User: The target is transcription elongation factor GreA from the Parcubacteria group: MVSQPGPQYLSKEKYQQLQEELNKLVTITIPLIAKRIDDAKQMGDLSENAEYQTAREEMAWAQSRIKEIGYILQQAQIIEDGGLTHDVVQIGSKIIVETNGKKKEYTIVGAQEADPLTGKISNESPLGVAFLGKKGGDRIHVQVPAGNLEYTIVGIE
The starting design is a 67-residue minibinder: SRRRRILRQLRALVRMLDRLLEKLDEALDNGTAKEIMRTVKAIQKALKRMLKKFKEYIKEVEEEAAQ

Co-folded model of the target and the binder:
């Protein structure tokens, strides 16, 4: 069973990237969008003003992203480089698994670093949760939206 | 500890930022250009303080890892 997200686990690099994004949003993006909104208001009829509507939508997105980043950073537990072990699957681990006779590689990452196309799975996903804490040789059954999957951990790198 | 104190200060600043973003929303709906600009500047000041604290947090983590 997948529980609600707990503490956010981030690499130091990702933590700094989120800081940089937050800085750009507040110092560059917000002021520019605010100016666009103010300029559009000076043009008159706002109900039919596409520029005003677009800028308000962009402001809403920017504010939402700022709140999200702030929440993540205040809760983040930073994962130190070189803290990986080869004994137990943990966040940052690269693992080799076998399913249906085929081997696959996954890297367990924090939710903000997930990228399915490159095999980076979230520690909060059904697969990530199931793999965390396991050792090489463990057999795992995982319920995902597509059904039940069976994996065997071949190795932890 | 230094980590815990820094994180506590960050949480307070994030709450301040959230409140300021709510004020910006109100100013965008019903406020003047001056009210909007004043709120944007307040948000930028809060962020400047937050970024300083974030840098302190990273530095503390790095110093602990070097030991």
């Amino acid at each position: 069973m997948v529980s609600q997200p707990g503490p956010q686990y981030l690499s130091k690099e990702k933590y700094q990237q989120l800081q940089e994004e937050l800085n750009k949003l507040v110092t560059i993006t917000i002021p520019l969008i605010a100016k666009r909104i103010d300029d559009a208001k000076q043009m008159g009829d706002l109900s039919e003003n596409a520029e005003y509507q677009t800028a308000r939508e962009e402001m809403a997105w920017a504010q939402s992203r700022i709140k999200e980043i702030g929440y993540i950073l205040q809760q983040a537990q930073i994962i130190e480089d070189g803290g990986l072990t080869h004994d137990v699957v943990q966040i940052g681990s690269k693992i080799i698994v076998e399913t249906n006779g085929k081997k696959k590689e996954y890297t367990i990452v924090g939710a903000q670093e997930a990228d399915p196309l490159t095999g980076k799975i979230s520690n909060e996903s059904p697969l990530g949760v199931a793999f965390l804490g396991k050792k090489g040789g463990d057999r795992i059954h995982v319920q995902v939206p597509a059904g039940n999957l069976e994996y065997t951990i071949v190795g932890i790198e | 500890s230094r980590r815990r104190r820094i994180l506590r200060q960050l949480r307070a600043l994030v709450r301040m930022l959230d409140r300021l973003l709510e004020k910006l929303d109100e100013a965008l709906d019903n406020g003047t250009a001056k009210e909007i600009m004043r709120t944007v500047k307040a948000i930028q000041k809060a962020l400047k303080r937050m970024l300083k604290k974030f840098k302190e947090y990273i530095k503390e983590v790095e110093e602990e890892a070097a030991q």
Where do they meet?

Model: The binder lays two helices against a mostly helical surface. Its first helix runs along target Met59, Gln63, Ile66, Gly70 and Gln74, and its second along target Tyr15, Gln19, Leu22, Asn23, Val26 and Ile30. Every structure and verdict here comes from computation, with no affinity measured. Each mutant alters the binder and is compared with the parent, the best design so far.

User: What does p.Leu24Ile/p.Leu28Ile do?

Model: The mutant is far less likely to bind, by the model. In the first helix, both leucines rest on target Met59, and Leu28 also meets target Ile37. With isoleucines, no reliable complex emerges. Branching next to the backbone may spoil the fit at either position.

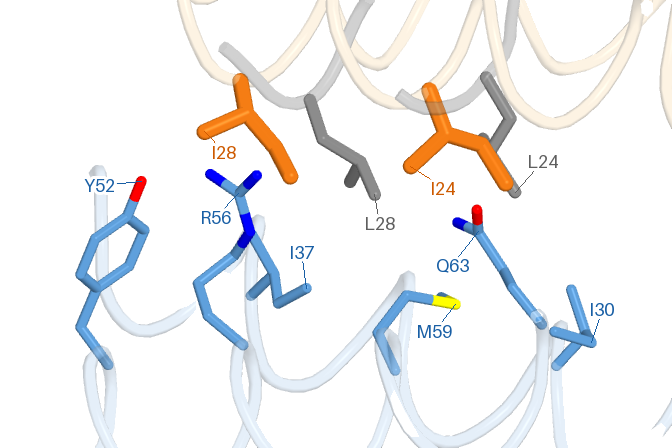
p.Leu24Ile/p.Leu28Ile is overlaid on the parent's pose near target Ile37 and Met59, with old side chains gray, new ones orange and target residues blue. Each close-up shows one of several predicted models, with close polar atoms joined by dashes; the text follows the consensus of the predictions, so the two can differ.

User: And p.Val14Ile/p.Val40Ala?

Model: Predicted affinity is much lower. Val14 in the first helix sits against target Gly70 and Gln74, while Val40 in the second covers target Ile30 and Pro31. The mutant cannot be placed with confidence. Crowding at 14 or lost hydrophobic cover at 40 could be responsible.

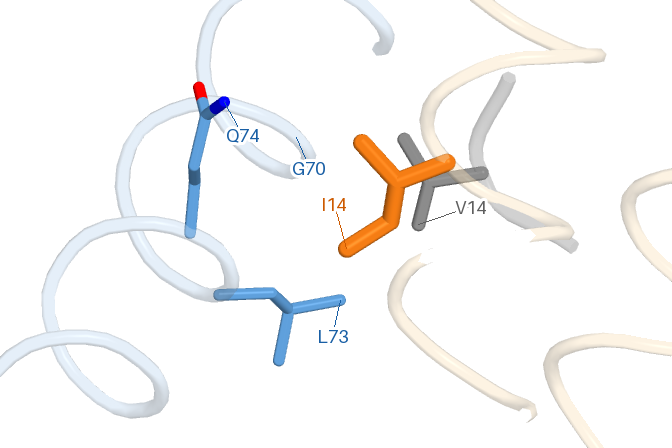
p.Val14Ile is shown with target Gly70, Leu73 and Gln74.

User: What about p.Phe54Trp/p.Lys55Phe?

Model: This is expected to hurt badly. In the second helix, Phe54 nestles among target Tyr15, Gln19 and Leu73, and Lys55 only grazes that Gln19. The mutant has no dependable pose, perhaps because the site cannot accommodate the added aromatic bulk.

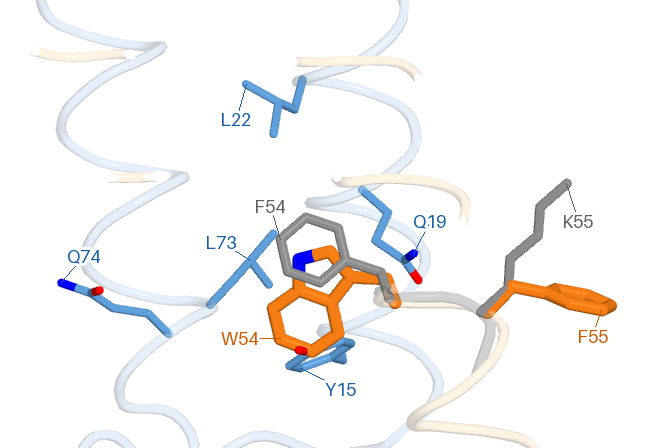
p.Phe54Trp/p.Lys55Phe is overlaid on the parent's pose near target Tyr15, Gln19 and Leu73.

User: How does p.Val14Pro/p.Gly31Ser fare?

Model: It is a far poorer predicted binder. The parent has Val14 against target Gly70 and a backbone hydrogen bond from Gly31, in the loop, to target Lys41. The mutant's placement is uncertain. Proline probably disrupts the first helix, though serine could also strain the turn.

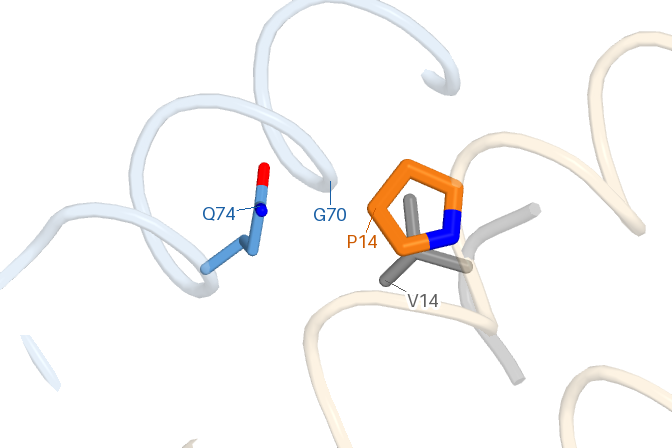
p.Val14Pro is shown with target Gly70 and Gln74.

User: And p.Met50Pro/p.Tyr57Phe?

Model: The pair is expected to hurt severely. Met50 just brushes target Leu22, and Tyr57 lies on target Tyr15 and Ile78. No convincing complex remains. A proline within the second helix is the likelier culprit, but the lost tyrosine hydroxyl cannot be judged separately.

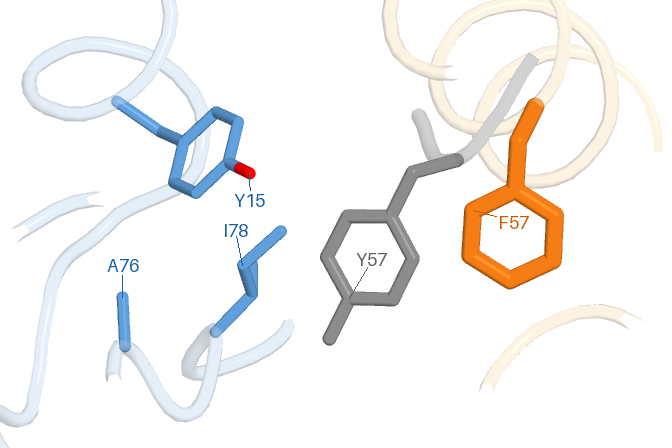
p.Tyr57Phe is overlaid on the parent's pose near target Tyr15, Ala76 and Ile78.

User: What happens with p.Leu47Arg?

Model: Predicted affinity is about unchanged, so the parent stays. In the second helix, arginine keeps leucine's contacts with target Leu22, Asn23 and Val26, and adds hydrogen bonds to the side chain and backbone of target Gln19. Some packing appears elsewhere, but binder Gly31 loses its bond to target Lys41 and binder Leu51 leaves target Asn23. Gains and losses may cancel.

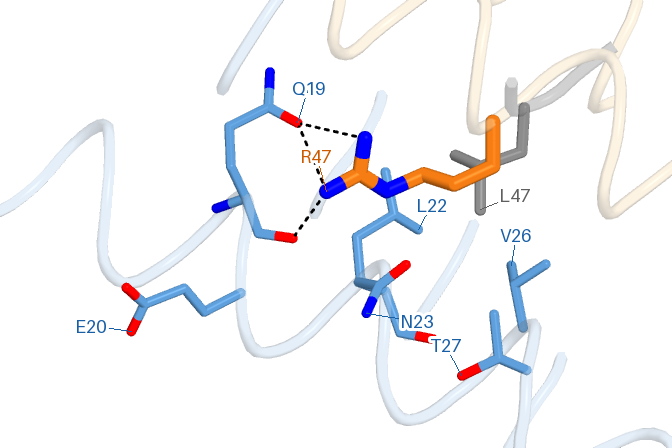
p.Leu47Arg is shown with target Gln19, Leu22, Asn23 and Val26.

User: What about p.Leu7Ile/p.Phe54Tyr?

Model: By the model, this mutant is much less likely to bind. Leu7, early in the first helix, skims target Gln74, whereas isoleucine makes no lasting contact. Tyr54 keeps phenylalanine's partners, target Tyr15, Gln19 and Leu73. Burying its hydroxyl might be costly, but the contacts do not explain so large a drop.

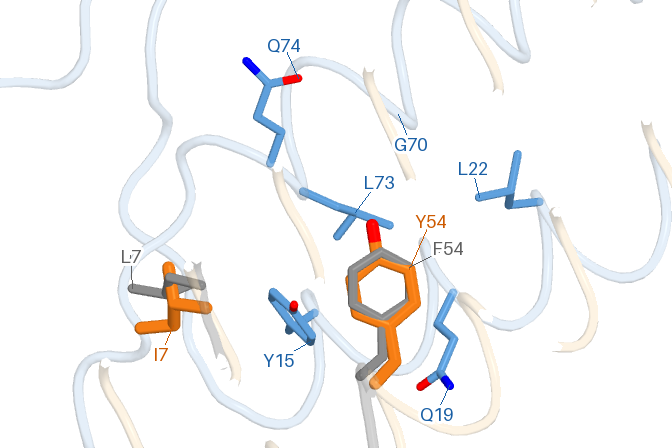
p.Leu7Ile/p.Phe54Tyr is shown with target Tyr15, Gln19, Leu73 and Gln74.

User: And p.Asp29Glu/p.Ile58Leu?

Model: Predicted affinity falls sharply. Asp29, at the end of the first helix, forms a salt bridge with target Arg56, and Ile58 in the second leans on target Tyr15. The mutant yields no trustworthy pose. Both swaps preserve chemistry, so reach or shape may matter at one or both sites.

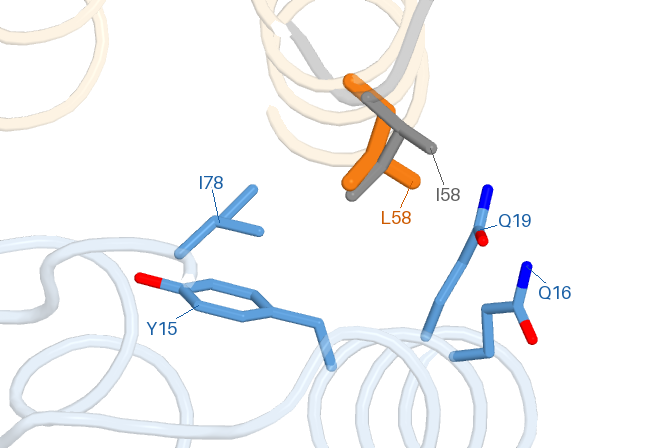
p.Ile58Leu is shown with target Tyr15, Gln16, Gln19 and Ile78.

User: How does p.Leu7Gln/p.Leu47Arg do?

Model: It is a better predicted binder and becomes the parent. Arg47 retains leucine's packing and hydrogen-bonds to target Asn23 and the backbone of target Gln19. Gln7 lightly touches target Ala76 as well as Gln74, and binder Tyr57 gains a hydrogen bond to that Ala76 backbone. Since Arg47 alone is neutral, Gln7 appears to make the difference, at least in this pairing, perhaps because an amide suits the edge of the site.

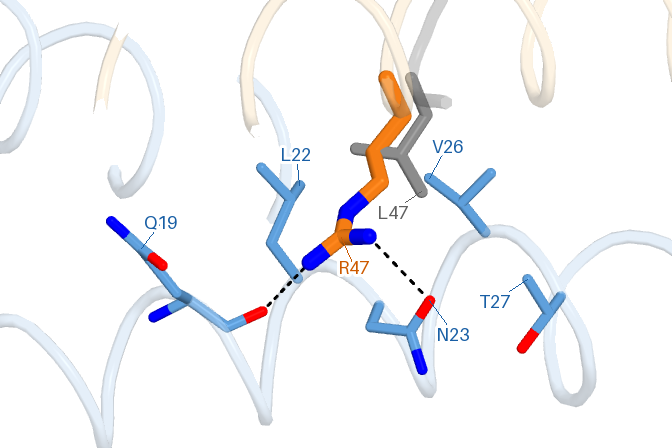
p.Leu47Arg is shown with target Gln19, Leu22, Asn23 and Val26.

User: What does p.Ile58Val do?

Model: It is expected to make little difference and is not kept. Valine preserves the contact with target Tyr15 and also meets target Lys12 and Ile78. A slightly smaller branched side chain seems sufficient here.

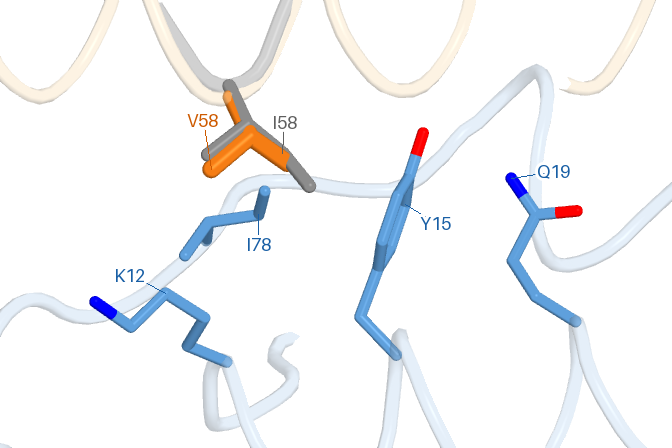
p.Ile58Val is shown with target Lys12, Tyr15 and Ile78.

User: And p.Val14Arg/p.Ile43Met?

Model: The mutant is a much poorer predicted binder. Arg14 stays on target Gly70 but loses valine's contact with target Gln74. In the second helix, Ile43 packs against target Val26, while methionine only grazes that residue and target Ile30. Looser packing at either spot could explain the loss.

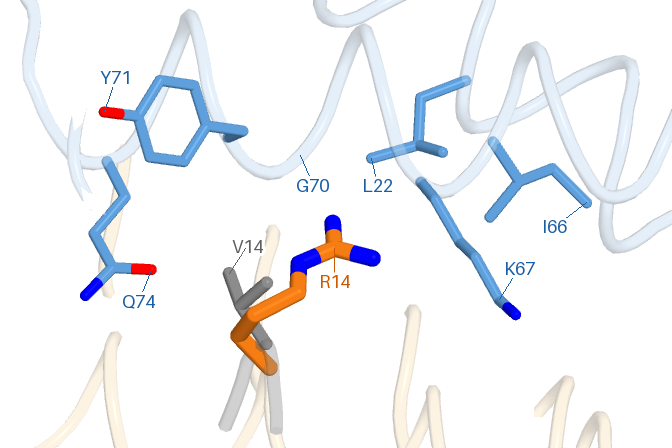
p.Val14Arg is shown with target Ile66, Gly70 and Gln74.

User: What about p.Arg11Lys?

Model: Predicted affinity holds roughly level, and the parent stands. Both side chains lie against target Gln74 from the first helix, suggesting that either long, basic residue serves.

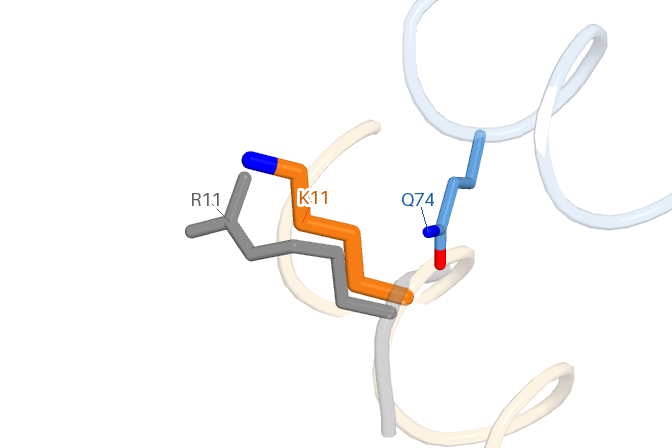
p.Arg11Lys is shown with target Gln74.

User: And p.Leu24Pro/p.Tyr57Leu?

Model: Binding is far less likely, by the model. The parent's Leu24 covers target Met59, while its Tyr57 lies on target Tyr15, Ala76 and Ile78 and bonds to the Ala76 backbone. The mutant has no reliable placement. Proline may break the first helix, and leucine has neither tyrosine's ring nor its hydroxyl.

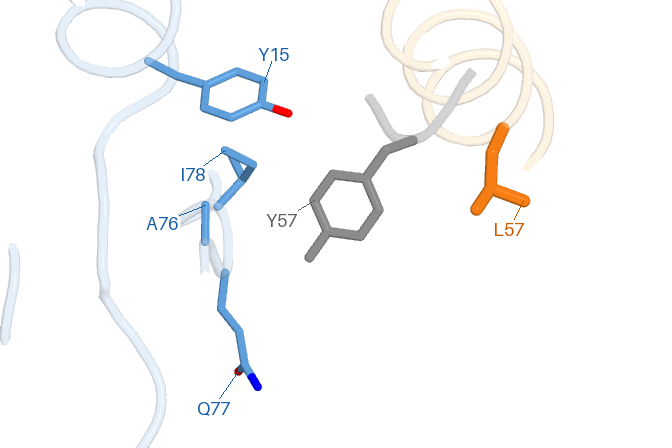
p.Tyr57Leu is overlaid on the parent's pose near target Tyr15, Ala76 and Ile78.

User: How does p.Leu10Gln fare?

Model: It is an about equal predicted binder, so Leu10 stays. In the first helix, leucine's faint contact with target Gln74 gives way to a hydrogen bond with target Tyr15. That bond may merely replace one that glutamine would make with water.

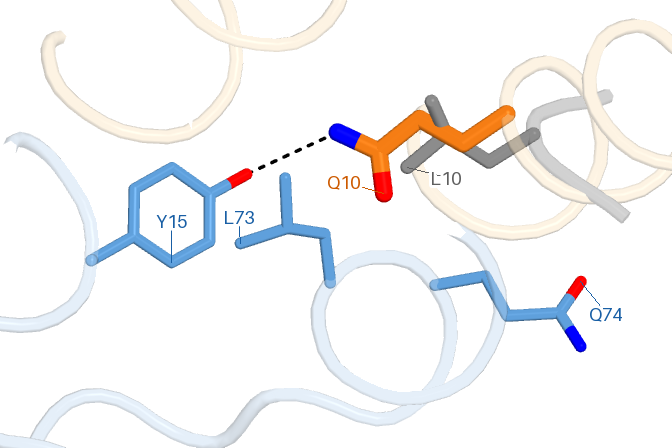
p.Leu10Gln is shown with target Tyr15, Leu73 and Gln74.

User: What about p.Leu17Phe/p.Ile58Ala?

Model: These mutations are expected to hurt. Phe17, in the first helix, keeps leucine's contact with target Ile66 and reaches target Val26. Ala58 gives up target Tyr15 and scarcely reaches target Ile78. Despite some new contacts elsewhere, binder Arg11, Leu21 and Ile43 all lose packing. The larger ring may shift the helices, or alanine may leave a gap.

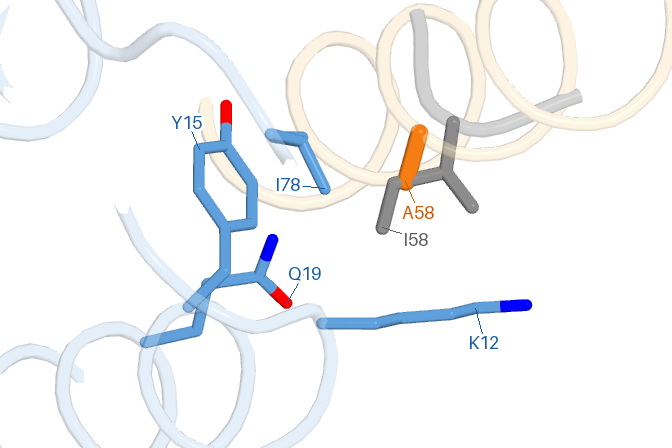
p.Ile58Ala is shown with target Lys12, Tyr15 and Ile78.

User: And p.Asp25Tyr/p.Ile36Val?

Model: Predicted affinity is far lower. Asp25 in the first helix makes a salt bridge with target Arg56 and a hydrogen bond with target Gln63, and tyrosine keeps neither. Ile36 rests on target Asp38, which valine hardly reaches. Losing the acid is a plausible cause, though the two effects are not separated.

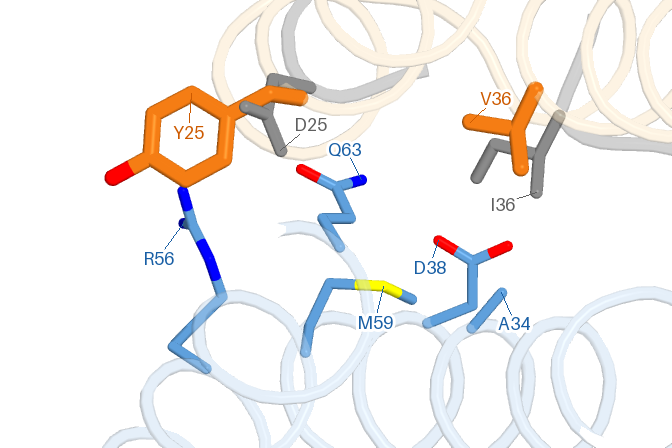
p.Asp25Tyr/p.Ile36Val is shown with target Asp38, Arg56 and Gln63.

User: What does p.Arg47Val do?

Model: This mutant is more likely to bind, by the model, and takes over as parent, with Gln7 retained. Valine gives up arginine's hydrogen bonds to target Gln19 and Asn23 but still packs against target Leu22 and Val26. Binder Leu51 now settles on that Gln19 and Asn23, and binder Val61 meets target Glu80. A compact side chain probably suits the hydrophobic patch while leaving room for its neighbor.

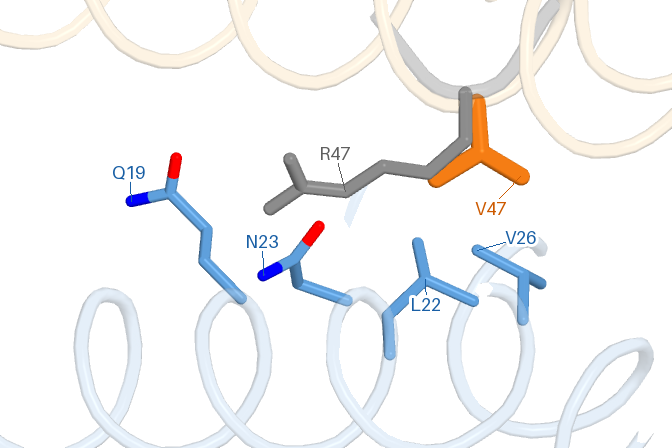
p.Arg47Val is shown with target Gln19, Leu22, Asn23 and Val26.

User: And p.Asp25Glu/p.Phe54Leu?

Model: The pair is expected to be roughly neutral and is not carried forward. Glu25 keeps the hydrogen bond to target Gln63 and makes a salt bridge with target Arg56, which Asp25 lacks in this parent. Leu54 matches phenylalanine's contacts with target Tyr15, Gln19 and Leu73, while binder Val61 loses target Glu80. A ring at 54 seems dispensable.

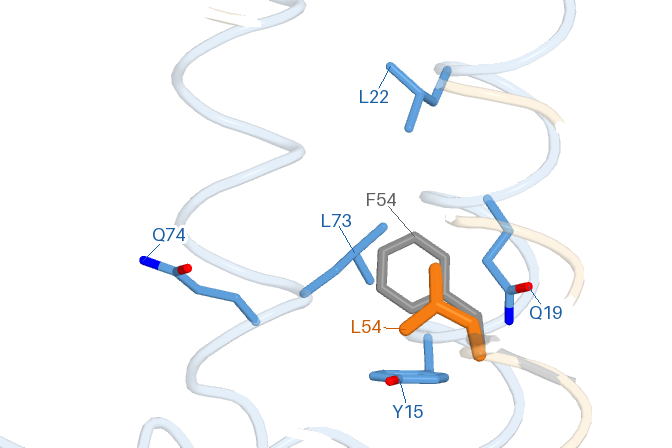
p.Phe54Leu is shown with target Tyr15, Gln19 and Leu73.

User: What about p.Leu51Asp/p.Phe54Met?

Model: Predicted affinity is higher, and the mutant becomes the parent. Where Leu51 only packs against target Gln19 and Asn23, aspartate hydrogen-bonds to both. Met54 keeps the contacts with target Tyr15, Gln19 and Leu73, and binder Met50 now rests on target Leu22. A carboxylate plausibly complements the two amides, and flexible methionine may fit more easily than a ring, but neither can be credited alone.

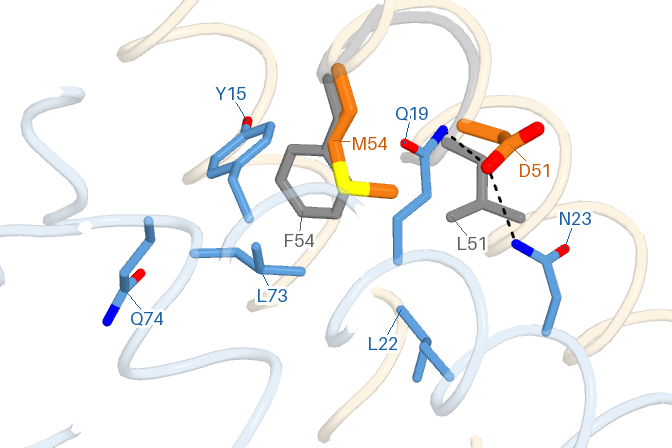
p.Leu51Asp/p.Phe54Met is shown with target Tyr15, Gln19, Asn23 and Leu73.

User: Which design is best overall?

Model: The one carrying p.Leu7Gln/p.Leu47Val/p.Leu51Asp/p.Phe54Met is a far better predicted binder than the start. In its confidently modelled interface, Gln7 hydrogen-bonds to the backbone of target Ala76, and both Asp25 and Asp29 pair with target Arg56.

Its sequence is: SRRRRIQRQLRALVRMLDRLLEKLDEALDNGTAKEIMRTVKAIQKAVKRMDKKMKEYIKEVEEEAAQ

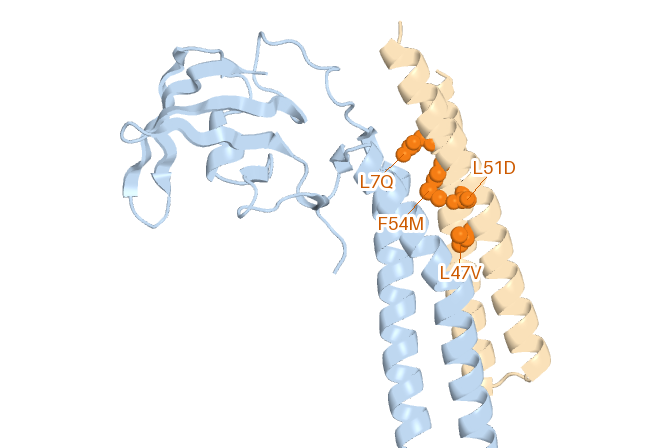
The whole final complex shows the target in pale blue, the binder in pale orange and side chains that differ from the start as orange spheres.

User: What does this target want from a binder?

Model: The predictions favor closely fitted hydrophobic side chains with polar partners alongside. On the binder's first helix, that means Val14 against target Gly70, leucines at 17, 21, 24 and 28 along the target's Ile66 and Met59 surface, acids at 25 and 29 facing target Arg56, and glutamine at 7 near target Ala76.

On the second helix, they favor Val40 and Ile43 over target Ile30 and Val26, a compact valine at 47, and Asp51 facing target Gln19 and Asn23, together with Met54. Tyr57 supplies both packing and a backbone hydrogen bond, and either isoleucine or valine at 58 covers target Tyr15.

They disfavor prolines within the helices, extra bulk at 14 or 54, reshaping the leucines at 24 and 28, and removing the acid at 25, although each warning rests on paired mutations. An added hydrogen bond does not by itself ensure higher predicted affinity.